Designing a minibinder against fungal cofilin

The target is cofilin, an actin-binding protein, from a basidiomycete fungus.

Target sequence: MYRLDRKSKYIIYAISDDSKEIVVEKVSEAQSYDDFLEDLPSGSCRYAVYDFEYCAEETEGKRNKLCFFTWSPDDAKIKNKMVYAASKRALREALVGIALEIQGTDASEVAYQTVLEKALKR

The site combines a helical face running from Ile78 to Ala94 with a neighbouring loop (Asp17 to Lys20) and strand (Glu21 to Glu25). The binder has 90 residues.

Starting design: QKSISLLFLFEKQIKSVKNPVVKKVLKKYINLFKKVKNEEESDEVIILFLLFALLLAKVEKSGKDEIDEETIEKYIKEVKEVVKEEIKEE

Modelled complex:
């Protein structure tokens, strides 16, 4: 739960319906960023950890940063948004190796280019 | 198919709190949260989550243990007002 294994590209977390647990909803080996975005639902919140691979223009080597996503779409119910906001720190402190934190309320905030720009800034 | 109890994570966070007044208040919220575990979704659960998280965040931003009870009560009042306004339902 706390880190990706070698075969996993990302993990989707959800808070249980009774708001008492953080549950691993999905572990995926899919390499396309678009597959990851398809796993972020409309109308409800999620957390995720994604092994973001990128290449800086001035370096030819590929780099990886573990990204922690808080997905809080605008059309999620306010109580759902509040529970995820209040639980975020508890999960974040249990995760190891996170290099970048992304908060998204719509597709533009989690778009590939948006995350890439943040990864390049340090 | 794993899961982690939020109660367990909250209790872990309390262990690192140095300020005894803050620690006492956070323990009170945890005890109230345990009472609600009868599977009822209510504004009280959400209020307790937010009070716990926001108080902990404010204490961290202050840096030191020098938060008196009066200041803590002020924070609690502010959070309750914000939460009630945002959870407003018909």
């Amino acid at each position: 739960m706390y880190r990706l294994d070698r075969k996993s590209k990302y993990i989707i977390y959800a808070i249980s319906d009774d708001s008492k647990e953080i549950v691993v909803e999905k572990v995926s080996e899919a390499q396309s960023y678009d597959d990851f975005l398809e796993d972020l639902p409309s109308g409800s919140c999620r957390y995720a950890v994604y092994d973001f691979e990128y290449c800086a223009e001035e370096t030819e080597g590929k780099r990886n940063k573990l990204c922690f996503f808080t997905w809080s779409p605008d059309d999620a119910k306010i109580k759902n948004k509040m529970v995820y906001a209040a639980s975020k720190r508890a999960l974040r402190e249990a995760l190891v190796g996170i290099a970048l934190e992304i908060q998204g309320t719509d597709a533009s905030e989690v778009a590939y280019q948006t995350v890439l720009e943040k990864a390049l800034k340090r | 198919q794993k899961s982690i109890s939020l109660l367990f994570l909250f209790e872990k966070q309390i262990k690192s709190v140095k300020n005894p007044v803050v620690k006492k208040v956070l323990k009170k919220y945890i005890n109230l949260f345990k009472k609600v575990k009868n599977e009822e979704e209510s504004d009280e659960v959400i209020i307790l989550f937010l009070l716990f998280a926001l108080l902990l965040a404010k204490v961290e931003k202050s840096g030191k243990d020098e938060i008196d009870e009066e200041t803590i009560e002020k924070y609690i009042k502010e959070v309750k007002e914000v939460v009630k306004e945002e959870i407003k339902e018909e």

All structures and binding effects here are model predictions, not experimental findings. Each trial edits the parent, the best design so far. Edited positions always belong to the binder.

1. Problem: In L6A+F49I, the original Leu6 packs against cofilin's Lys20, Glu21, Ile22 and Ser87, and Phe49 against its Ser19 and Val83. Is the variant predicted to bind better? Solution: No, far worse. It has no reliable placement on the target. Both side chains shrink, and alanine in particular probably cannot fill the space between cofilin's strand and helix.

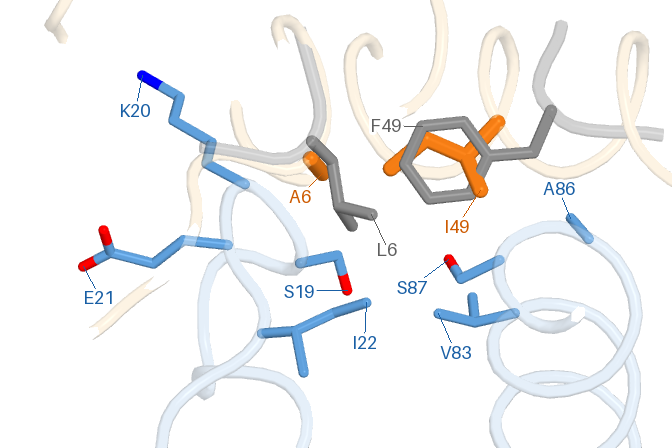
L6A+F49I near cofilin's Lys20, Ile22 and Val83, with old side chains gray, new ones orange and target residues blue. These views use one predicted model apiece and draw its polar contacts as dashes; the text follows the consensus of the predictions, so the two can differ.

2. Problem: F49Y+L56D changes Phe49, on cofilin's Ser19 and Val83, and Leu56, on its Arg89. Is this a predicted improvement? Solution: No, a large regression, with the binding geometry uncertain. Both edits bring polar groups into packed positions, where shedding water may be costly.

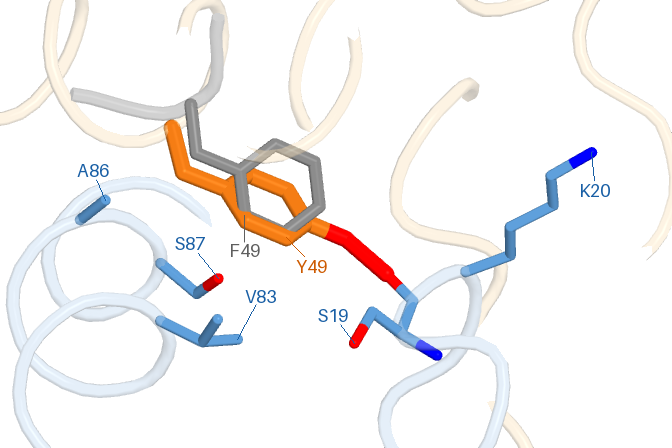
F49Y beside cofilin's Ser19, Val83 and Ala86.

3. Problem: I46Q+E60Q replaces Ile46, which touches cofilin's Lys79, Met82 and Val83, and Glu60, which forms a salt bridge with its Arg89. Is the variant expected to hold on as well as before? Solution: No, less well. No dependable complex emerges. Losing either the nonpolar packing or the charge pair could be responsible.

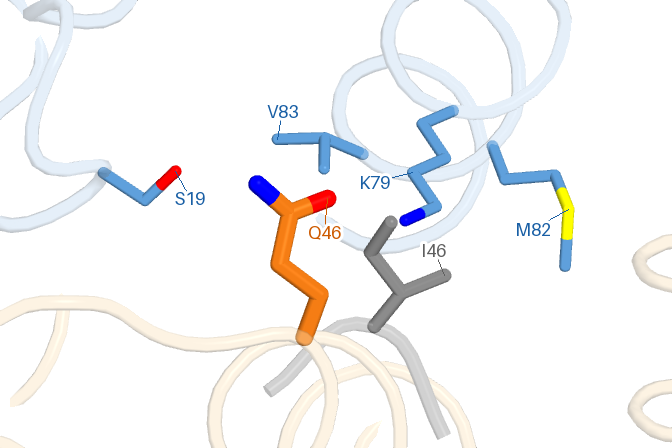
I46Q beside cofilin's Lys79, Met82 and Val83.

4. Problem: L6Y+L56Q alters Leu6, between cofilin's Ile22 and Ser87, and Leu56, against its Arg89. Is it a predicted upgrade or downgrade? Solution: A downgrade, and its contacts cannot be trusted. Tyrosine may be too bulky where alanine seemed too small, though the polar Gln56 could also matter.

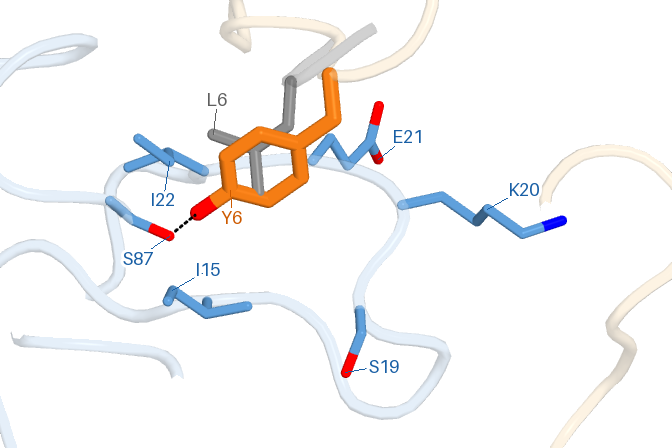
L6Y near cofilin's Lys20, Ile22 and Ser87.

5. Problem: In I4L+K37L, Ile4 starts out against cofilin's Met1 and Tyr2, its backbone hydrogen-bonded to the target's Ile22. Lys37 has no steady partner. Is predicted binding increased, decreased or unchanged? Solution: Decreased, with no settled pose. Isoleucine's branching suits a strand better than leucine's, so the backbone pairing may suffer.

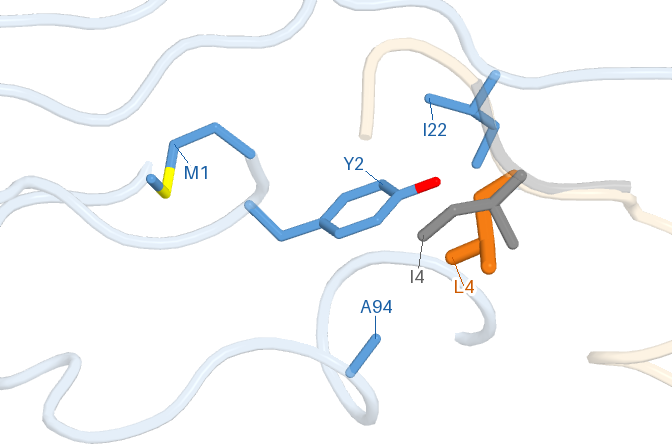
I4L near cofilin's Met1, Tyr2 and Ile22.

6. Problem: Q1F+I46D changes Gln1, which grazes cofilin's Val24, and Ile46, on its Lys79, Met82 and Val83. Does modelled binding go up? Solution: No, it drops sharply, and the binder's position is unclear. A charge against methionine and valine is a likely cost, consistent with the earlier polar edit at 46.

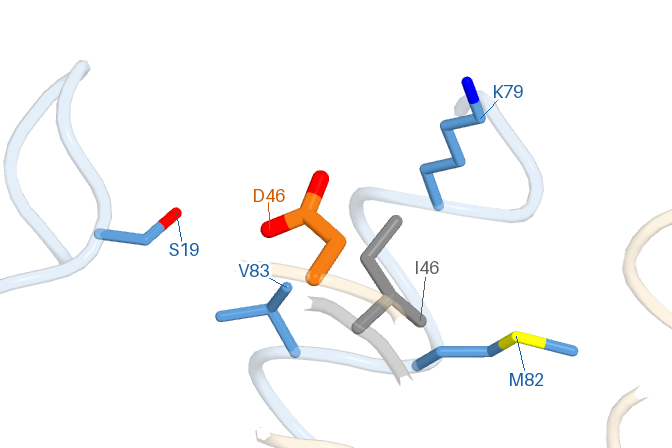
I46D near cofilin's Lys79, Met82 and Val83, with the variant laid onto the earlier design's pose.

7. Problem: F10V+E60K replaces Phe10, which rests on cofilin's Ala90, and Glu60, the partner of its Arg89. Does this represent a computed improvement? Solution: No, a large regression that leaves no credible docking. Valine may not reach the target's alanine, and lysine would face a like charge.

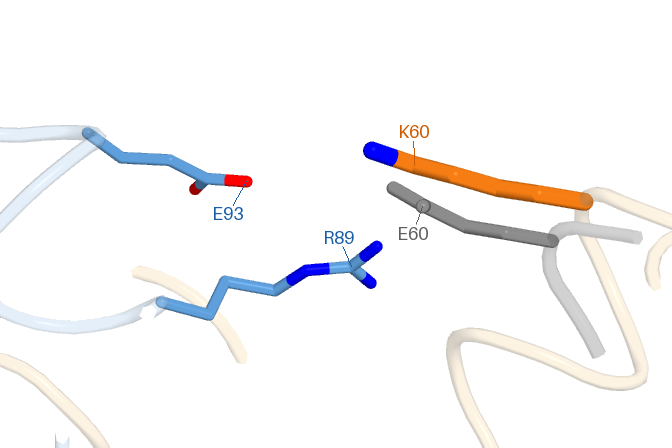
E60K near cofilin's Arg89 and Glu93.

8. Problem: In V45I+F49L, Val45 has no steady target contact, while Phe49 touches cofilin's Ser19 and Val83. Is the variant predicted to hold on as well? Solution: Yes, and far better, so it becomes the parent. Ile45 reaches cofilin's Ser19 and Lys20, and Leu49 keeps the contact with Val83. The binder's Asn38 now touches the target's Asp18, and its Phe33 backbone bonds to Lys20. Redistributing nonpolar bulk may seat the binder better against this loop, but neither edit can be credited alone.

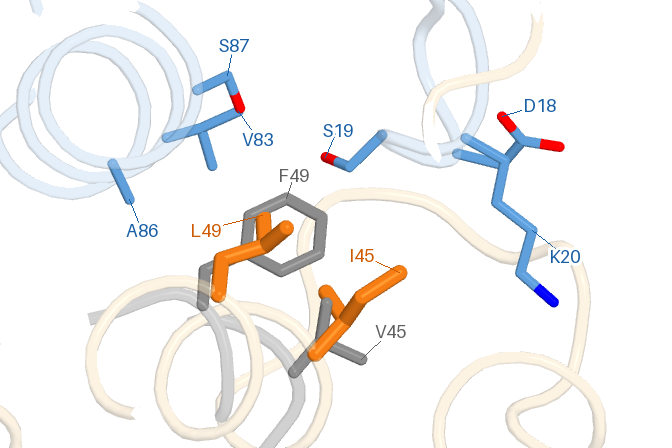
V45I+F49L near cofilin's Ser19, Lys20 and Val83.

9. Problem: S3H+K37V changes Ser3, against cofilin's Glu21 and Val23, and the loop residue Lys37, which has no regular partner. Should we expect an upgrade or a downgrade? Solution: A large predicted downgrade. His3 adds a hydrogen bond to cofilin's Glu21, and Val37 packs against its Lys20 and bonds to it through the backbone. However, the binder's Phe33 and Val36 lose their backbone bonds to that lysine, which may be a poor exchange.

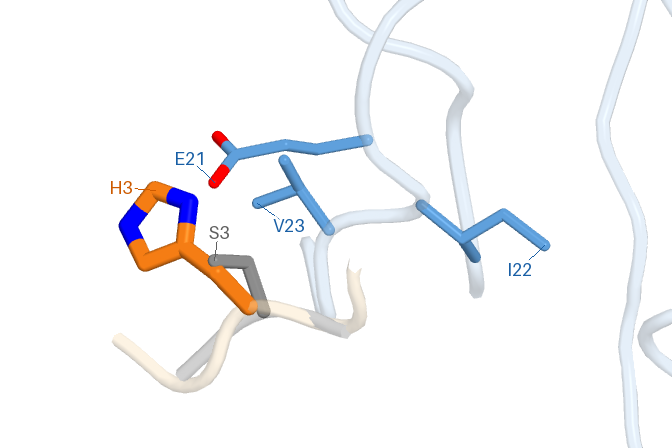
S3H beside cofilin's Glu21, Ile22 and Val23.

10. Problem: K37V+K58W replaces two lysines, neither in steady contact with cofilin. How is the computed effect on binding best classified? Solution: Greatly decreased. Trp58 finds no partner, while Val37 again engages cofilin's Lys20 as the binder's Phe33 and Val36 let go. The repetition suggests that K37V disturbs the arrangement around this lysine.

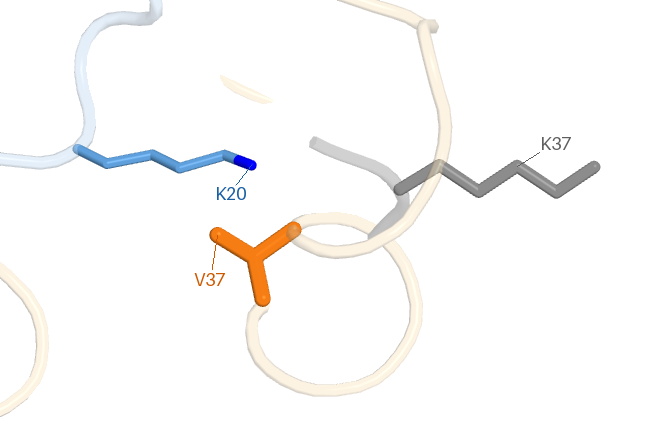
K37V beside cofilin's Lys20, with the old binder laid onto the new pose.

11. Problem: N38L+L49W changes Asn38, which touches cofilin's Asp18 and hydrogen-bonds to its Lys20, and Leu49, on its Val83. Is binding predicted to strengthen? Solution: No, it weakens greatly. Trp49 spreads over cofilin's Ser19, Val83 and Ala86, but Leu38 only brushes Asp18 and loses the bond to Lys20. The binder's Glu41 also loses bonds to the target's Asp17 and Asn80. Added bulk apparently cannot replace this polar network, and may help disrupt it.

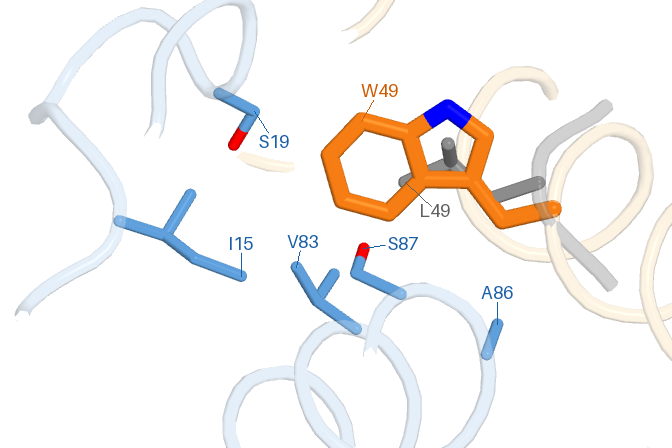
L49W near cofilin's Ser19, Val83 and Ala86.

12. Problem: S3H+E90L alters Ser3, on cofilin's Glu21 and Val23, and the binder's last residue, Glu90, which lacks a steady contact. Is the variant a modelled improvement? Solution: Yes, and it becomes the parent. His3 hydrogen-bonds to cofilin's Glu21, and Leu90 covers its Ile78, Lys79 and Met82. These additions seem to outweigh a few lost contacts, including the bond from the binder's Phe33 to Lys20. The presence of S3H here also casts more suspicion on K37V in trial 9.

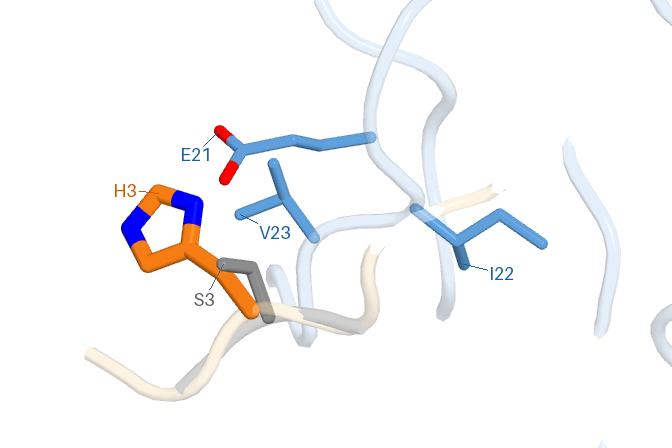
S3H next to cofilin's Glu21, Ile22 and Val23.

13. Problem: In L50I+I67V, Leu50 only just reaches cofilin's Ala86, and Ile67 makes no steady target contact. Is the grip expected to stay as good? Solution: No, it is much poorer. Ile50 and the binder's Glu86 now touch cofilin's Met82, while Leu90 loses it, and Val67 makes no lasting contact. These shifts hardly explain so large a drop.

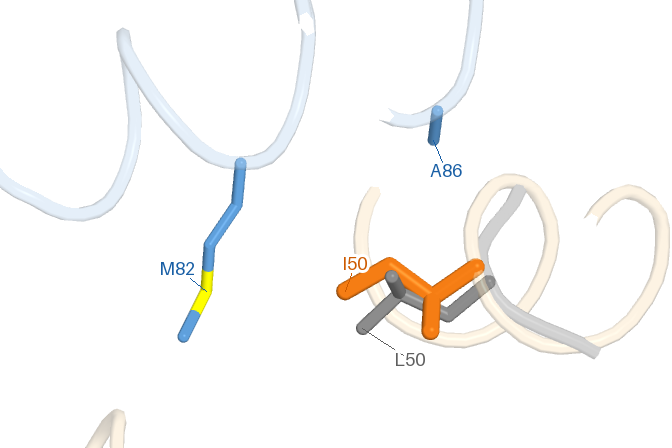
L50I near cofilin's Met82 and Ala86.

14. Problem: I4M+L90Q changes Ile4, on cofilin's Tyr2 and Ile22, and Leu90, on its Ile78, Lys79 and Met82. Upgrade or downgrade, by prediction? Solution: A large downgrade. Met4 keeps the backbone bond to cofilin's Ile22 and reaches Tyr13 and Leu91, but leaves Tyr2. Gln90 retains only Ile78, and the binder's Asn38 loses its bond to Lys20. Glutamine probably suits the nonpolar patch poorly, and methionine may brace the strand less well than isoleucine.

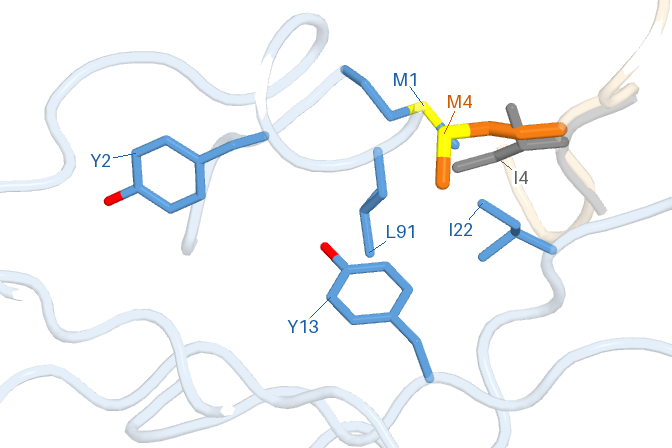
I4M among cofilin's Tyr2, Tyr13, Ile22 and Leu91.

15. Problem: K12R+A53G replaces Lys12, without a steady partner, and Ala53, which meets cofilin's Ala86. Is computed binding increased, decreased or unchanged? Solution: Decreased. Arg12 gains a contact with cofilin's Ala94, but Gly53 loses Ala86, which the binder's Leu50 now packs against. Glycine may both leave a gap and loosen the binder's helix.

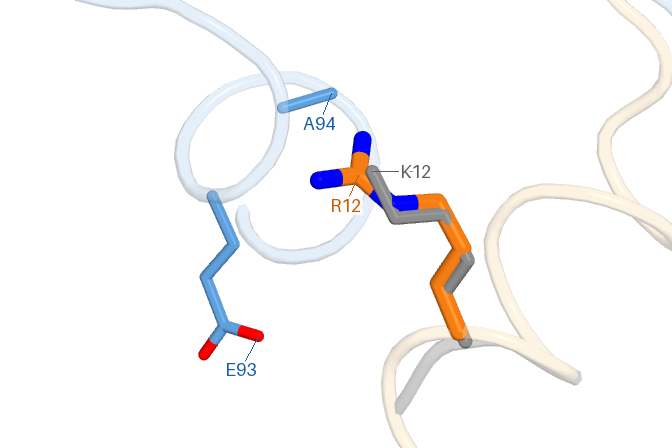
K12R near cofilin's Glu93 and Ala94.

16. Problem: F33Y+K37R changes Phe33, packed against cofilin's Lys20, and Lys37, which skims the same residue. Do these edits give better predicted binding? Solution: No, worse. Tyr33 trades its packing for a hydrogen bond to the backbone of cofilin's Ser19. Arg37 packs against Lys20 and bonds to it through the backbone, but brings a like charge close, and the binder's Val36 loses its bond. Repulsion and a rearranged loop are plausible costs.

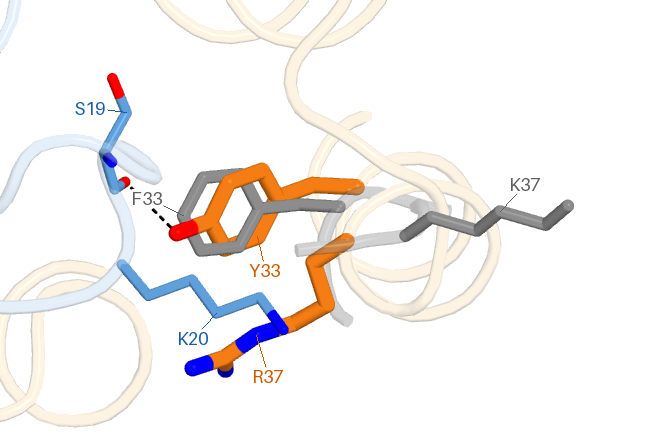
F33Y+K37R beside cofilin's Ser19 and Lys20.

17. Problem: In F8Y+L9Y, Phe8 lightly touches cofilin's Tyr2, and Leu9 rests on its Ala90. Is the variant an improvement in expected binding? Solution: No, a large regression. Tyr9 keeps Ala90 and hydrogen-bonds to cofilin's Arg89, while Tyr8 has no steady contact. The binder's Lys2 stops packing on the target's Val24, and His3 loses Glu21. The tyrosines may shift the first helix enough to disturb the adjoining strand.

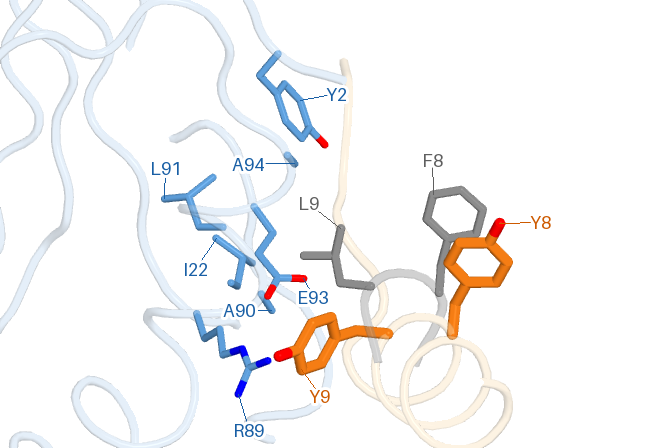
F8Y+L9Y near cofilin's Tyr2, Arg89 and Ala90.

The best design overall comes from trial 12 and carries S3H+V45I+F49L+E90L. It is predicted to bind far better than the start, with a confidently modelled interface.

Final design: QKHISLLFLFEKQIKSVKNPVVKKVLKKYINLFKKVKNEEESDEIIILLLLFALLLAKVEKSGKDEIDEETIEKYIKEVKEVVKEEIKEL

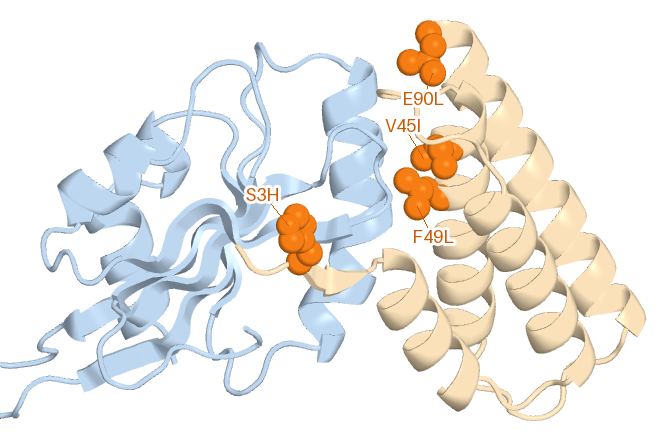
The whole final complex, with cofilin pale blue, the binder pale orange and side chains that differ from the start as orange spheres.

What does this target want from a binder? Because the edits come in pairs, preferences at single positions are inferences. Along cofilin's helix, the predictions favor well-fitted nonpolar side chains: the binder's Leu90 and Ile46 over the patch around Met82, Leu49 on Val83 (introduced together with Ile45), Ala53 on Ala86, and Leu9 and Phe10 on Ala90. Charged partners flank these, with the binder's Asp43 facing Lys79 and Glu60 facing Arg89.

At cofilin's strand, they favor backbone pairing from the binder's Lys2 and Ile4, His3 bonded to Glu21, and leucine at 6 between Ile22 and Ser87. Around the target's Lys20, they favor packing from Phe33 and hydrogen bonds from Asn38 and the Val36 backbone.

The predictions discourage polar replacements at binder positions 46, 56 and 90, tyrosine at 6 or 9, bulky rings at 49, glycine at 53, loss of the negative charge at 60 and substitutions at 4 or 37. They give little reward to a new contact that displaces established ones.